The surface that the nanobody covered was a patch of helix and strand, part acidic and part hydrophobic, on a CtsR family transcriptional regulator from Eubacteriales. All structures and binding outcomes here came from computation, and none was measured.

Target sequence: MRSSDIITAFIMEMLESEGGELELKRNELAQHFNVVPSQINYVISSRFTPEMGYLIESKRGGGGYIRIRRVSRTPAAGIMHIINNIGDSLNSFDSQALLKSMEDNGYITDKTRNLMLAAASDTAYSSIPPSLRDKLRASVVKNMLLSLVVK

Starting nanobody: QVQLQESGGGLVQAGGSLRLSCAASGSTSSIKAMGWYRQAPGKEREFVAGIFTDGRTNYADSVKGRFTISRDNAKNTVYLQMNSLKPEDTAVYYCAVSRLSNSVRGLARPDFWSYWGQGTQVTVSS

The two are predicted to dock like this:
């Protein structure tokens, strides 16, 4: 398991036990996981996004903190919010991050994420000109996610 | 690197008392919390009590009112006063330290803790 995944899981579990709001000190968390503080910043900015239903507040300085608050949503409302923020284009890297975040937040299972990744992969689009793939990927991912809401 | 040395375990009759101590040495300036977990034979390790350097505490429900955790910050030593002991309290007691200061409820999570002691046996006979 990658260190970013371990850090993400830890933060999510603590956030749940704290009732949806958590304050962390970057240096303490970096020391806890034996990583540099920039790795903590990366995890926060890439995994705890407004699109995934998180509000982030940070304070600069030597005793800097990160405050994370989970916005309460129904699962269907959460998925619709994600769909509405995909836009007209989605590259392979961003699709992988999006689907991983959806699994981490309990919207999809690991098996479902793997199927969606295969359907959104450059390999699956090998007969499509590279310049058109990001538009196709956005449409395919949105429609797969819509199928979770309509159920 | 932090080294932990537990002491104070032993055999005691039900209703009796013991006081556990745990001294931390090494790189102690980063320690923000100290605590105690226990493991009975065939069971998972469970939270007993924890204390932050600022004095905030948490206790497992099973020990509230009977056990008191305290800390000497100058000595980097945590104490567990165990009163009204029951046979169910029989376990190996482990000291632990954490570099995290953010969550009283986090004290009850095993993954909150960075370093663990060797453990000291507490046996409560009827």
């Amino acid at each position: 398991m990658r260190s970013s995944d371990i850090i993400t899981a830890f933060i999510m579990e603590m956030l749940e036990s704290e009732g949806g709001e958590l304050e962390l000190k970057r240096n303490e968390l970096a020391q806890h996981f034996n990583v540099v503080p920039s790795q903590i910043n990366y995890v926060i900015s890439s995994r705890f996004t407004p699109e995934m239903g998180y509000l982030i507040e940070s304070k600069r300085g030597g005793g800097g903190y990160i405050r994370i608050r989970r916005v309460s949503r129904t699962p269907a409302a959460g998925i619709m919010h994600i769909i509405n923020n995909i836009g007209d284009s989605l590259n392979s890297f961003d699709s992988q991050a999006l689907l991983k975040s959806m699994e981490d937040n309990g919207y999809i299972t690991d098996k479902t994420r793997n199927l969606m990744l295969a359907a959104a992969s450059d390999t699956a689009y090998s007969s499509i000109p590279p310049s058109l793939r990001d538009k196709l990927r956005a449409s395919v991912v949105k429609n797969m996610l819509l199928s979770l809401v309509v159920k | 690197q932090v080294q932990l040395q537990e002491s104070g375990g032993g055999l005691v009759q039900a209703g009796g008392s013991l006081r556990l101590s745990c001294a931390a040495s090494g790189s102690t300036s980063s320690i923000k919390a100290m605590g105690w977990y226990r493991q009975a034979p065939g069971k998972e390790r469970e939270f007993v009590a924890g204390i932050f350097t600022d004095g905030r505490t948490n206790y497992a429900d099973s020990v509230k009112g009977r056990f008191t955790i305290s800390r000497d910050n100058a000595k980097n030593t945590v104490y567990l006063q165990m009163n009204s002991l029951k046979p169910e309290d029989t376990a190996v007691y482990y000291c632990a330290v954490s570099r995290l200061s953010n969550s009283v409820r986090g004290l009850a999570r095993p993954d909150f803790w960075s370093y663990w002691g060797q453990g000291t046996q507490v046996t409560v006979s009827s």

Residues are numbered sequentially along each chain. The binder's CDR3 made most of the starting contacts, reaching the target's helical residues F10 to E18 and E28 to H32 and its strand residue L24, while binder K32 in CDR1 paired with target E28. Each trial modified the parent sequence, meaning the best design so far. Substitutions always refer to the binder and lie in CDR3 unless noted.

The first trial was R99Y, at an arginine that only grazed target E28, Q31 and N34. With R99Y, the binder was predicted to bind more tightly. The tyrosine packed against target Q31, which also gained a hydrogen bond from binder S30 in CDR1. The flat ring probably gave the glutamine a firmer surface to rest on. This variant became the parent sequence.

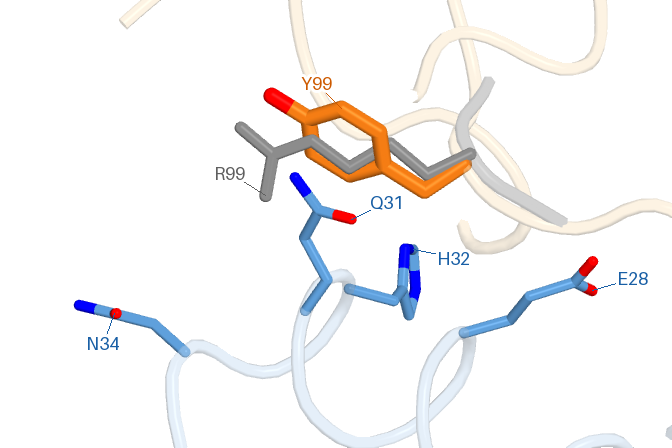
R99Y is shown near target E28, Q31, H32 and N34, with the old side chain gray, the new one orange and target residues blue. These views use one predicted model apiece and draw its polar contacts as dashes; some don't hold up in repeat predictions, and the text doesn't count them.

Y99S/S103W/F112L replaced the tyrosine on target Q31, a serine hydrogen-bonded to target E18, and a phenylalanine that in this parent only brushed target F10, M14 and H32. The set amounted to a large downgrade in predicted binding. No reliable pose emerged, so the cause could not be assigned, although tryptophan may have needed more room than the serine left.

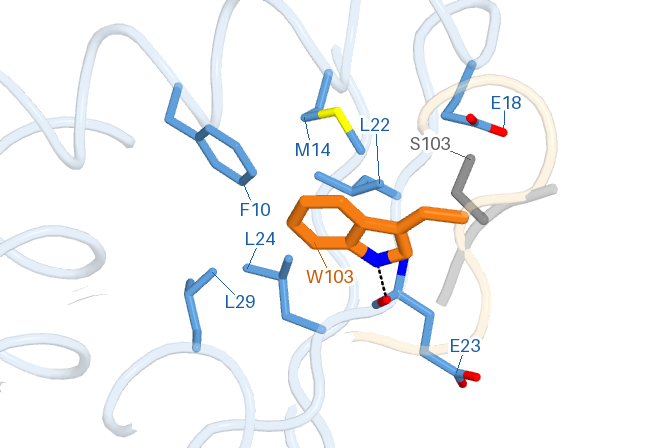
S103W is shown with target M14, E18, L22 and L24.

In S101P/F112I/S114K, the lightly engaged F112 changed along with two serines: S101, hydrogen-bonded to target E28 through both backbone and side chain, and S114, bonded to target H32. Introducing these substitutions sharply lowered the predicted affinity and left the pose uncertain. Proline has neither a hydroxyl nor a backbone NH to offer a carboxylate, a plausible but unisolated cause.

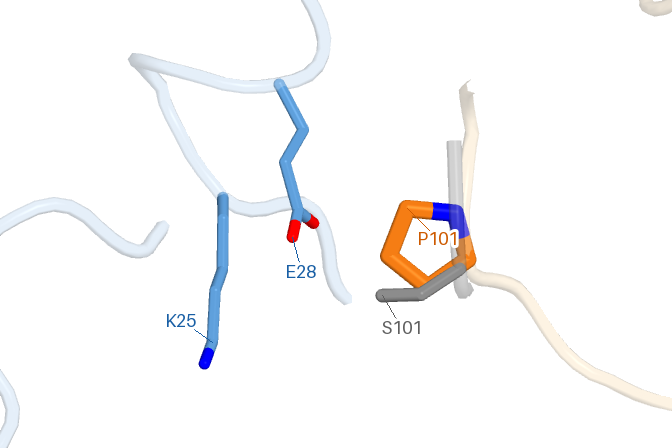
S101P is shown beside target K25 and E28.

K32H/N102Y/D111L altered the CDR1 lysine paired with target E28, an asparagine resting on target L24, and an aspartate that packed on target F10, lay near the like-charged E13 and bonded through its backbone to target H32. Against the parent sequence, predicted binding was roughly a tie. The new histidine packed on and hydrogen-bonded to target E28, and the tyrosine spread across target E18, L22 and L24. The leucine packed on target A9 and F10 and kept the backbone bond. Added packing and relief of charge repulsion may have offset the lost salt bridge. The parent sequence was retained.

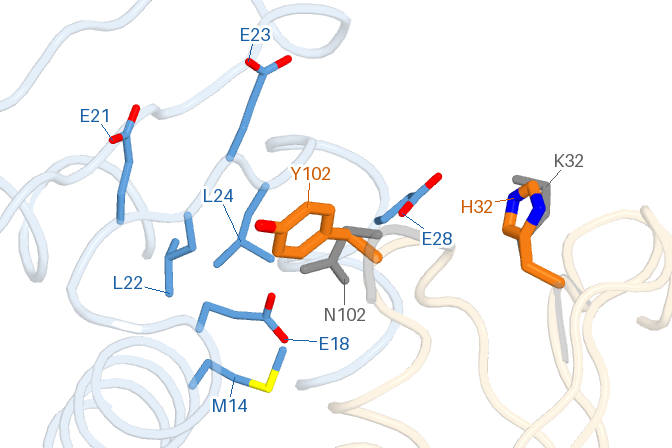
N102Y and K32H are shown with target E18, L22, L24 and E28, the old binder laid onto the new pose.

R105Y/G106L/R109E removed an arginine hydrogen-bonded to the backbone of target S17, a glycine skimming target M14 and E18, and an arginine that packed on target E13 and M14 and formed a salt bridge with E13. In predicted binding, the variant was severely impaired, and it had no dependable pose. Losing two positive charges and adding a negative one probably suited this acidic helix poorly, though the leucine may also have contributed.

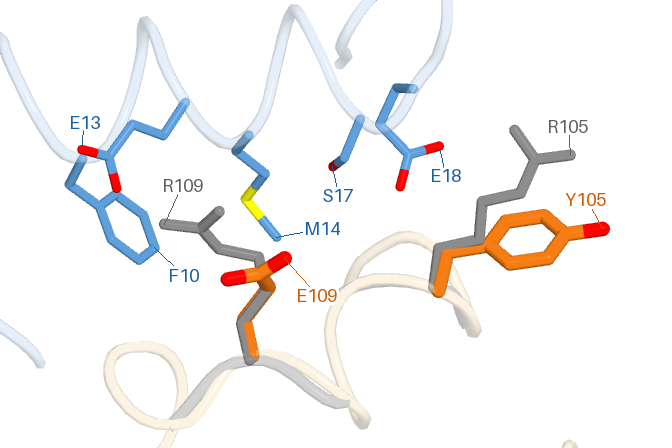
R109E and R105Y are shown near target E13, M14, S17 and E18, the variant laid onto the earlier design's pose.

S103Y changed only the serine bonded to target E18. This binder was predicted to bind far more weakly than the parent sequence. The tyrosine packed on target M14, L22 and L24 and reached the backbone of target E23, but the bond to E18 disappeared, as did the packing of binder N102 on target L24. The ring apparently won its contacts at the expense of the surrounding loop's fit.

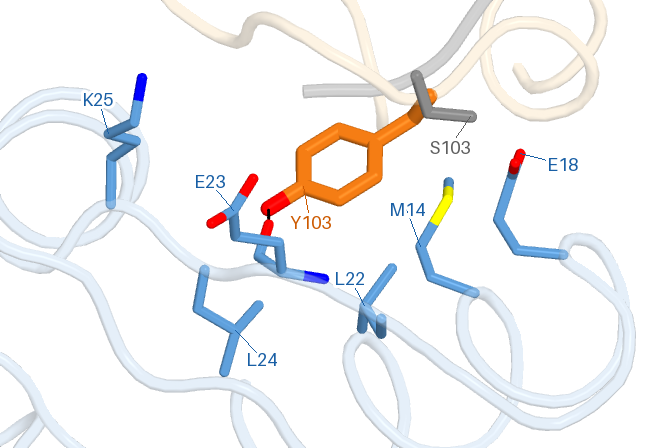
S103Y is shown among target M14, E18, L22, E23 and L24.

F112R replaced the phenylalanine at the edge of target F10, M14 and H32. With F112R, the binder was expected to bind less tightly. The arginine packed on target F10, but binder K32 lost its salt bridge and binder N102 left target L24. A charge beside this hydrophobic patch may have shifted the binder enough to disturb distant contacts.

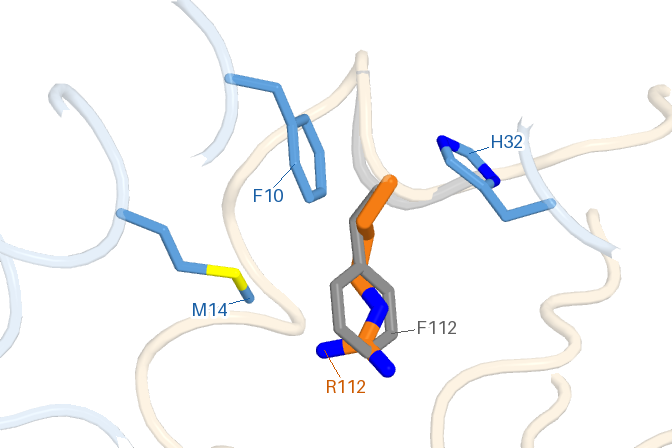
F112R is shown with target F10, M14 and H32.

Y99H/S101K/S114Q changed the residues touching target Q31, E28 and H32, respectively. Together they were a major downgrade to computed binding, and no trustworthy pose was found. Lysine might seem a good partner for a glutamate, but it may have been too long for the serine's close approach. Its effect could not be separated from the other two.

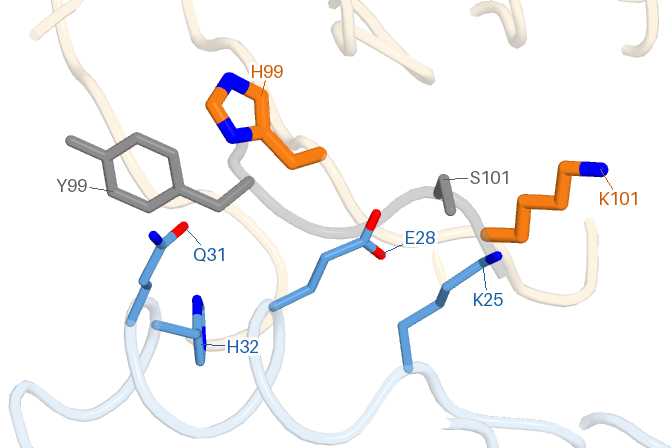
S101K and Y99H are shown with target K25, E28, Q31 and H32.

L100F/S101G/R109H involved the leucine nestled among target F10, E28, L29 and H32, the serine bonded to target E28, and the arginine paired with target E13. Introducing them greatly lowered the predicted affinity, leaving no credible pose. Glycine lacks a hydroxyl and histidine is short and mostly neutral, so two polar anchors may have weakened at once.

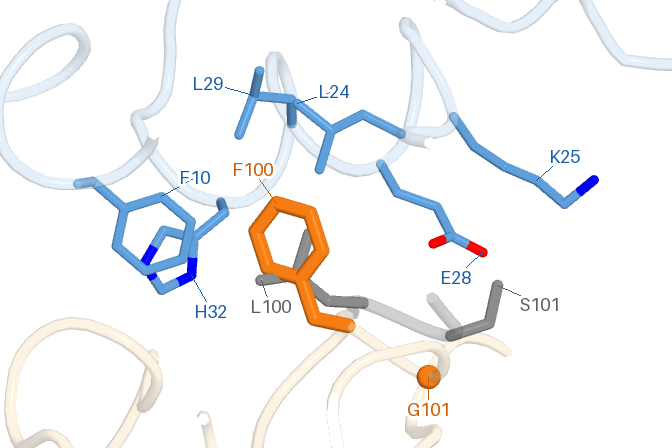
L100F and S101G are shown with target F10, E28, L29 and H32.

K32V/Y99F/G106S changed the CDR1 lysine paired with target E28, the tyrosine on target Q31 and the glycine near target M14 and E18. In the predicted comparison, the advantage went heavily to the parent sequence. The variant could not be placed with confidence. Valine offers a glutamate no polar partner, and serine may have restricted a loop shape that needed glycine, but neither was tested alone.

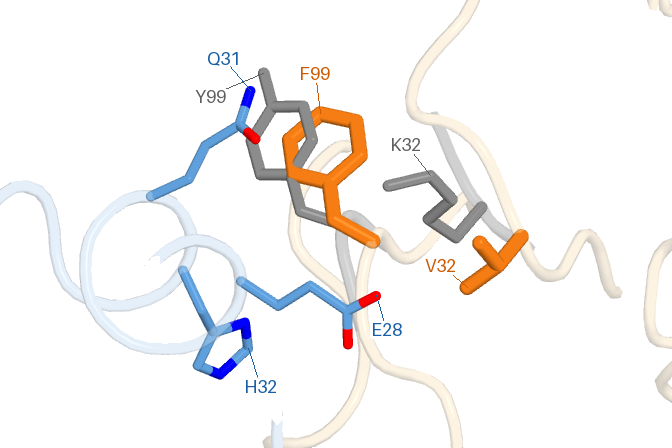
Y99F and K32V are shown near target E28, Q31 and H32.

S103F returned to the serine bonded to target E18. Its predicted binding was impaired. The ring packed on target M14, E18, L22 and L24. Binder V104 and R105 gained backbone bonds to target E18, and R105 packed on target S17, while binder N102 lost target L24. These contacts alone did not explain the decline, but the similar direction with tyrosine suggested that an aromatic ring was too bulky here.

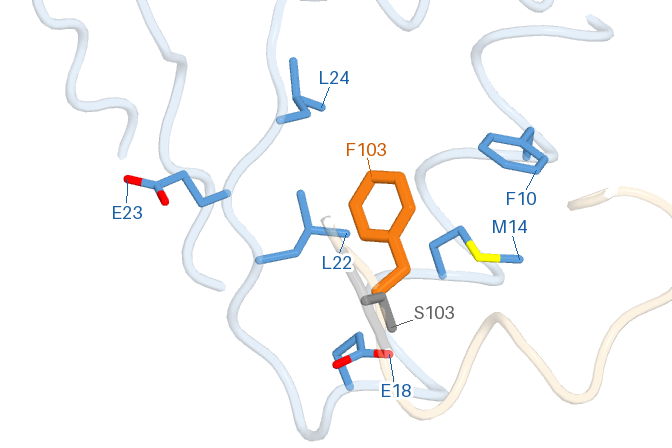
S103F is shown among target M14, E18, L22 and L24.

R109Y tested by itself the arginine that lay on target E13 and M14. This binder was modelled as binding more weakly than the parent sequence. The tyrosine packed on target E13 and S17 but formed no salt bridge, suggesting that the positive charge was worth more than the ring's packing.

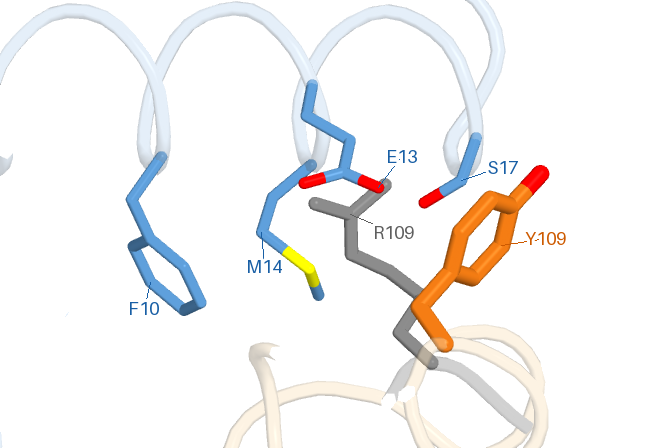
R109Y is shown with target E13, M14 and S17.

Y99R/S103G/V104I reversed the substitution on target Q31, removed the hydroxyl bonded to target E18, and enlarged a valine that had no stable target contact. With these substitutions, the binder was predicted to bind more tightly. R99 and G103 made only glancing contacts, and binder S30 and N102 lost their holds on target Q31 and L24. However, the backbones of binder I104, R105 and G106 all hydrogen-bonded to target E18, and R105 packed on target S17. Glycine may have let the loop curl around the glutamate, though its share could not be separated from isoleucine's. This variant became the parent sequence.

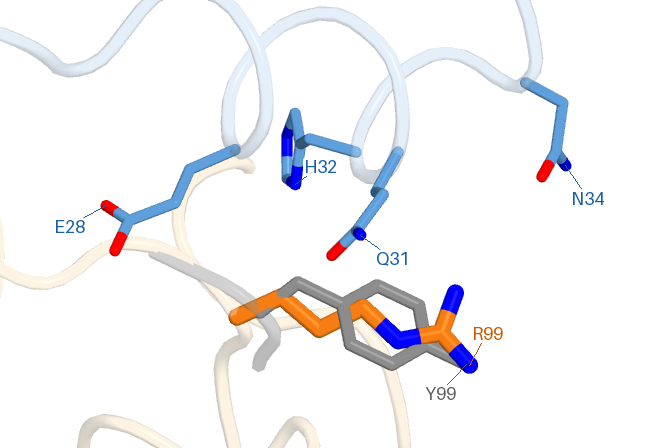
Y99R is shown near target E28, Q31, H32 and N34.

S30I/L100F/R105A changed a CDR1 serine now just brushing target Q31, the leucine among target F10, E28, L29 and H32, and the arginine against target S17 and E18. The combination was a downgrade to predicted binding. The isoleucine found no lasting contact, the phenylalanine added target L24 to the leucine's partners, and the alanine packed on target S17 and E18 and kept the backbone bond. Binder K32 lost its salt bridge to target E28, which may have outweighed the extra packing.

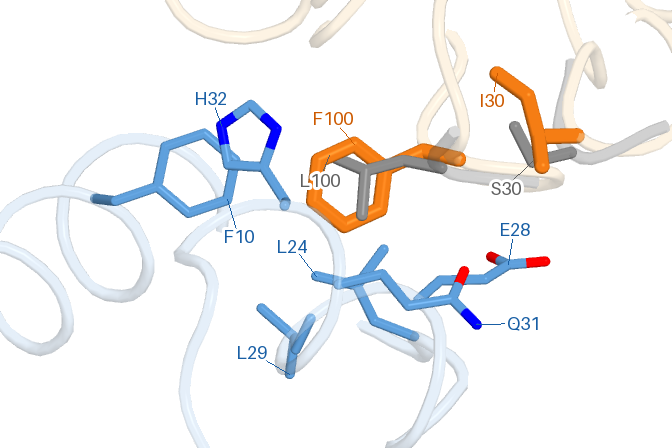
L100F and S30I are shown with target F10, L24, E28, L29, Q31 and H32.

R99A/N102L/G106F replaced the loosely engaged arginine near target Q31, an asparagine now bonded to the backbone of target E23, and the glycine bonded to target E18. Introducing them lowered the predicted affinity steeply, and no convincing pose remained. Leucine's side chain cannot hydrogen-bond, and phenylalanine may have distorted the turn around target E18, but the individual effects were unresolved.

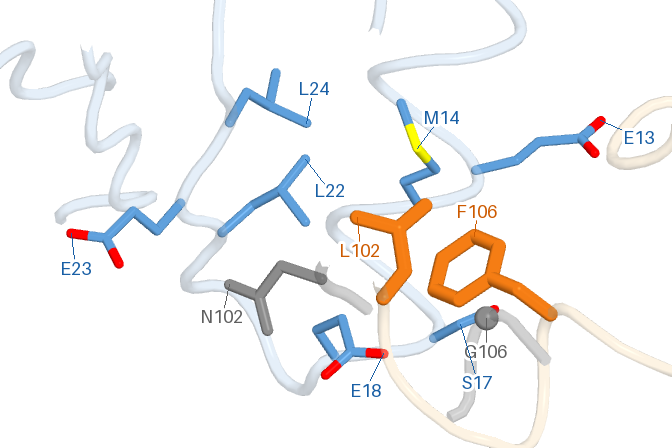
N102L and G106F are shown with target M14, E18, E23 and L24.

The best design overall came from Y99R/S103G/V104I. Because position 99 had reverted, it differed from the start only by S103G/V104I, yet it had a confidently modelled interface and far better predicted binding.

Final nanobody: QVQLQESGGGLVQAGGSLRLSCAASGSTSSIKAMGWYRQAPGKEREFVAGIFTDGRTNYADSVKGRFTISRDNAKNTVYLQMNSLKPEDTAVYYCAVSRLSNGIRGLARPDFWSYWGQGTQVTVSS

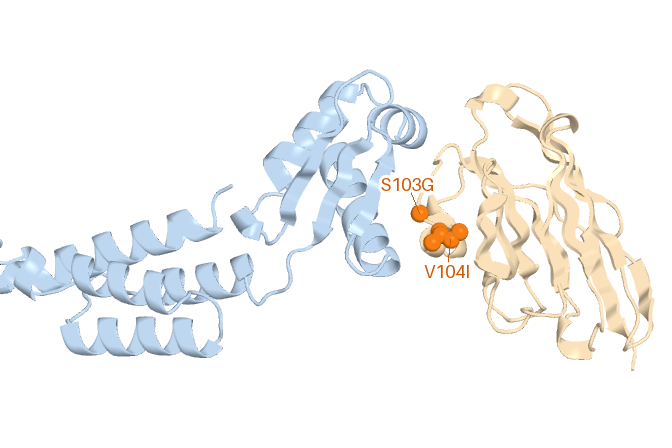
The final complex is shown with the target pale blue, the binder pale orange and side chains that differ from the start as orange spheres.

The predictions favored a binder that met three target glutamates with suitable partners: R109 for target E13, the backbone of binder residues 104 to 106 for target E18, and S101 and K32 for target E28. Between them, binder L100 covered target F10, L29 and H32, F112 rested on target M14, N102 bonded to the strand at target E23, and the backbone of D111 held target H32. Glycine at binder position 103 with isoleucine at 104 was the preferred pairing, while positions 32, 102 and 111 tolerated a joint change. The clearest things to avoid were aromatic bulk at 103, arginine at 112 and trading the charge at 109 for a ring. Every variant that replaced S101 or G106 also fared badly, though always alongside other substitutions, so the predictions supported keeping both.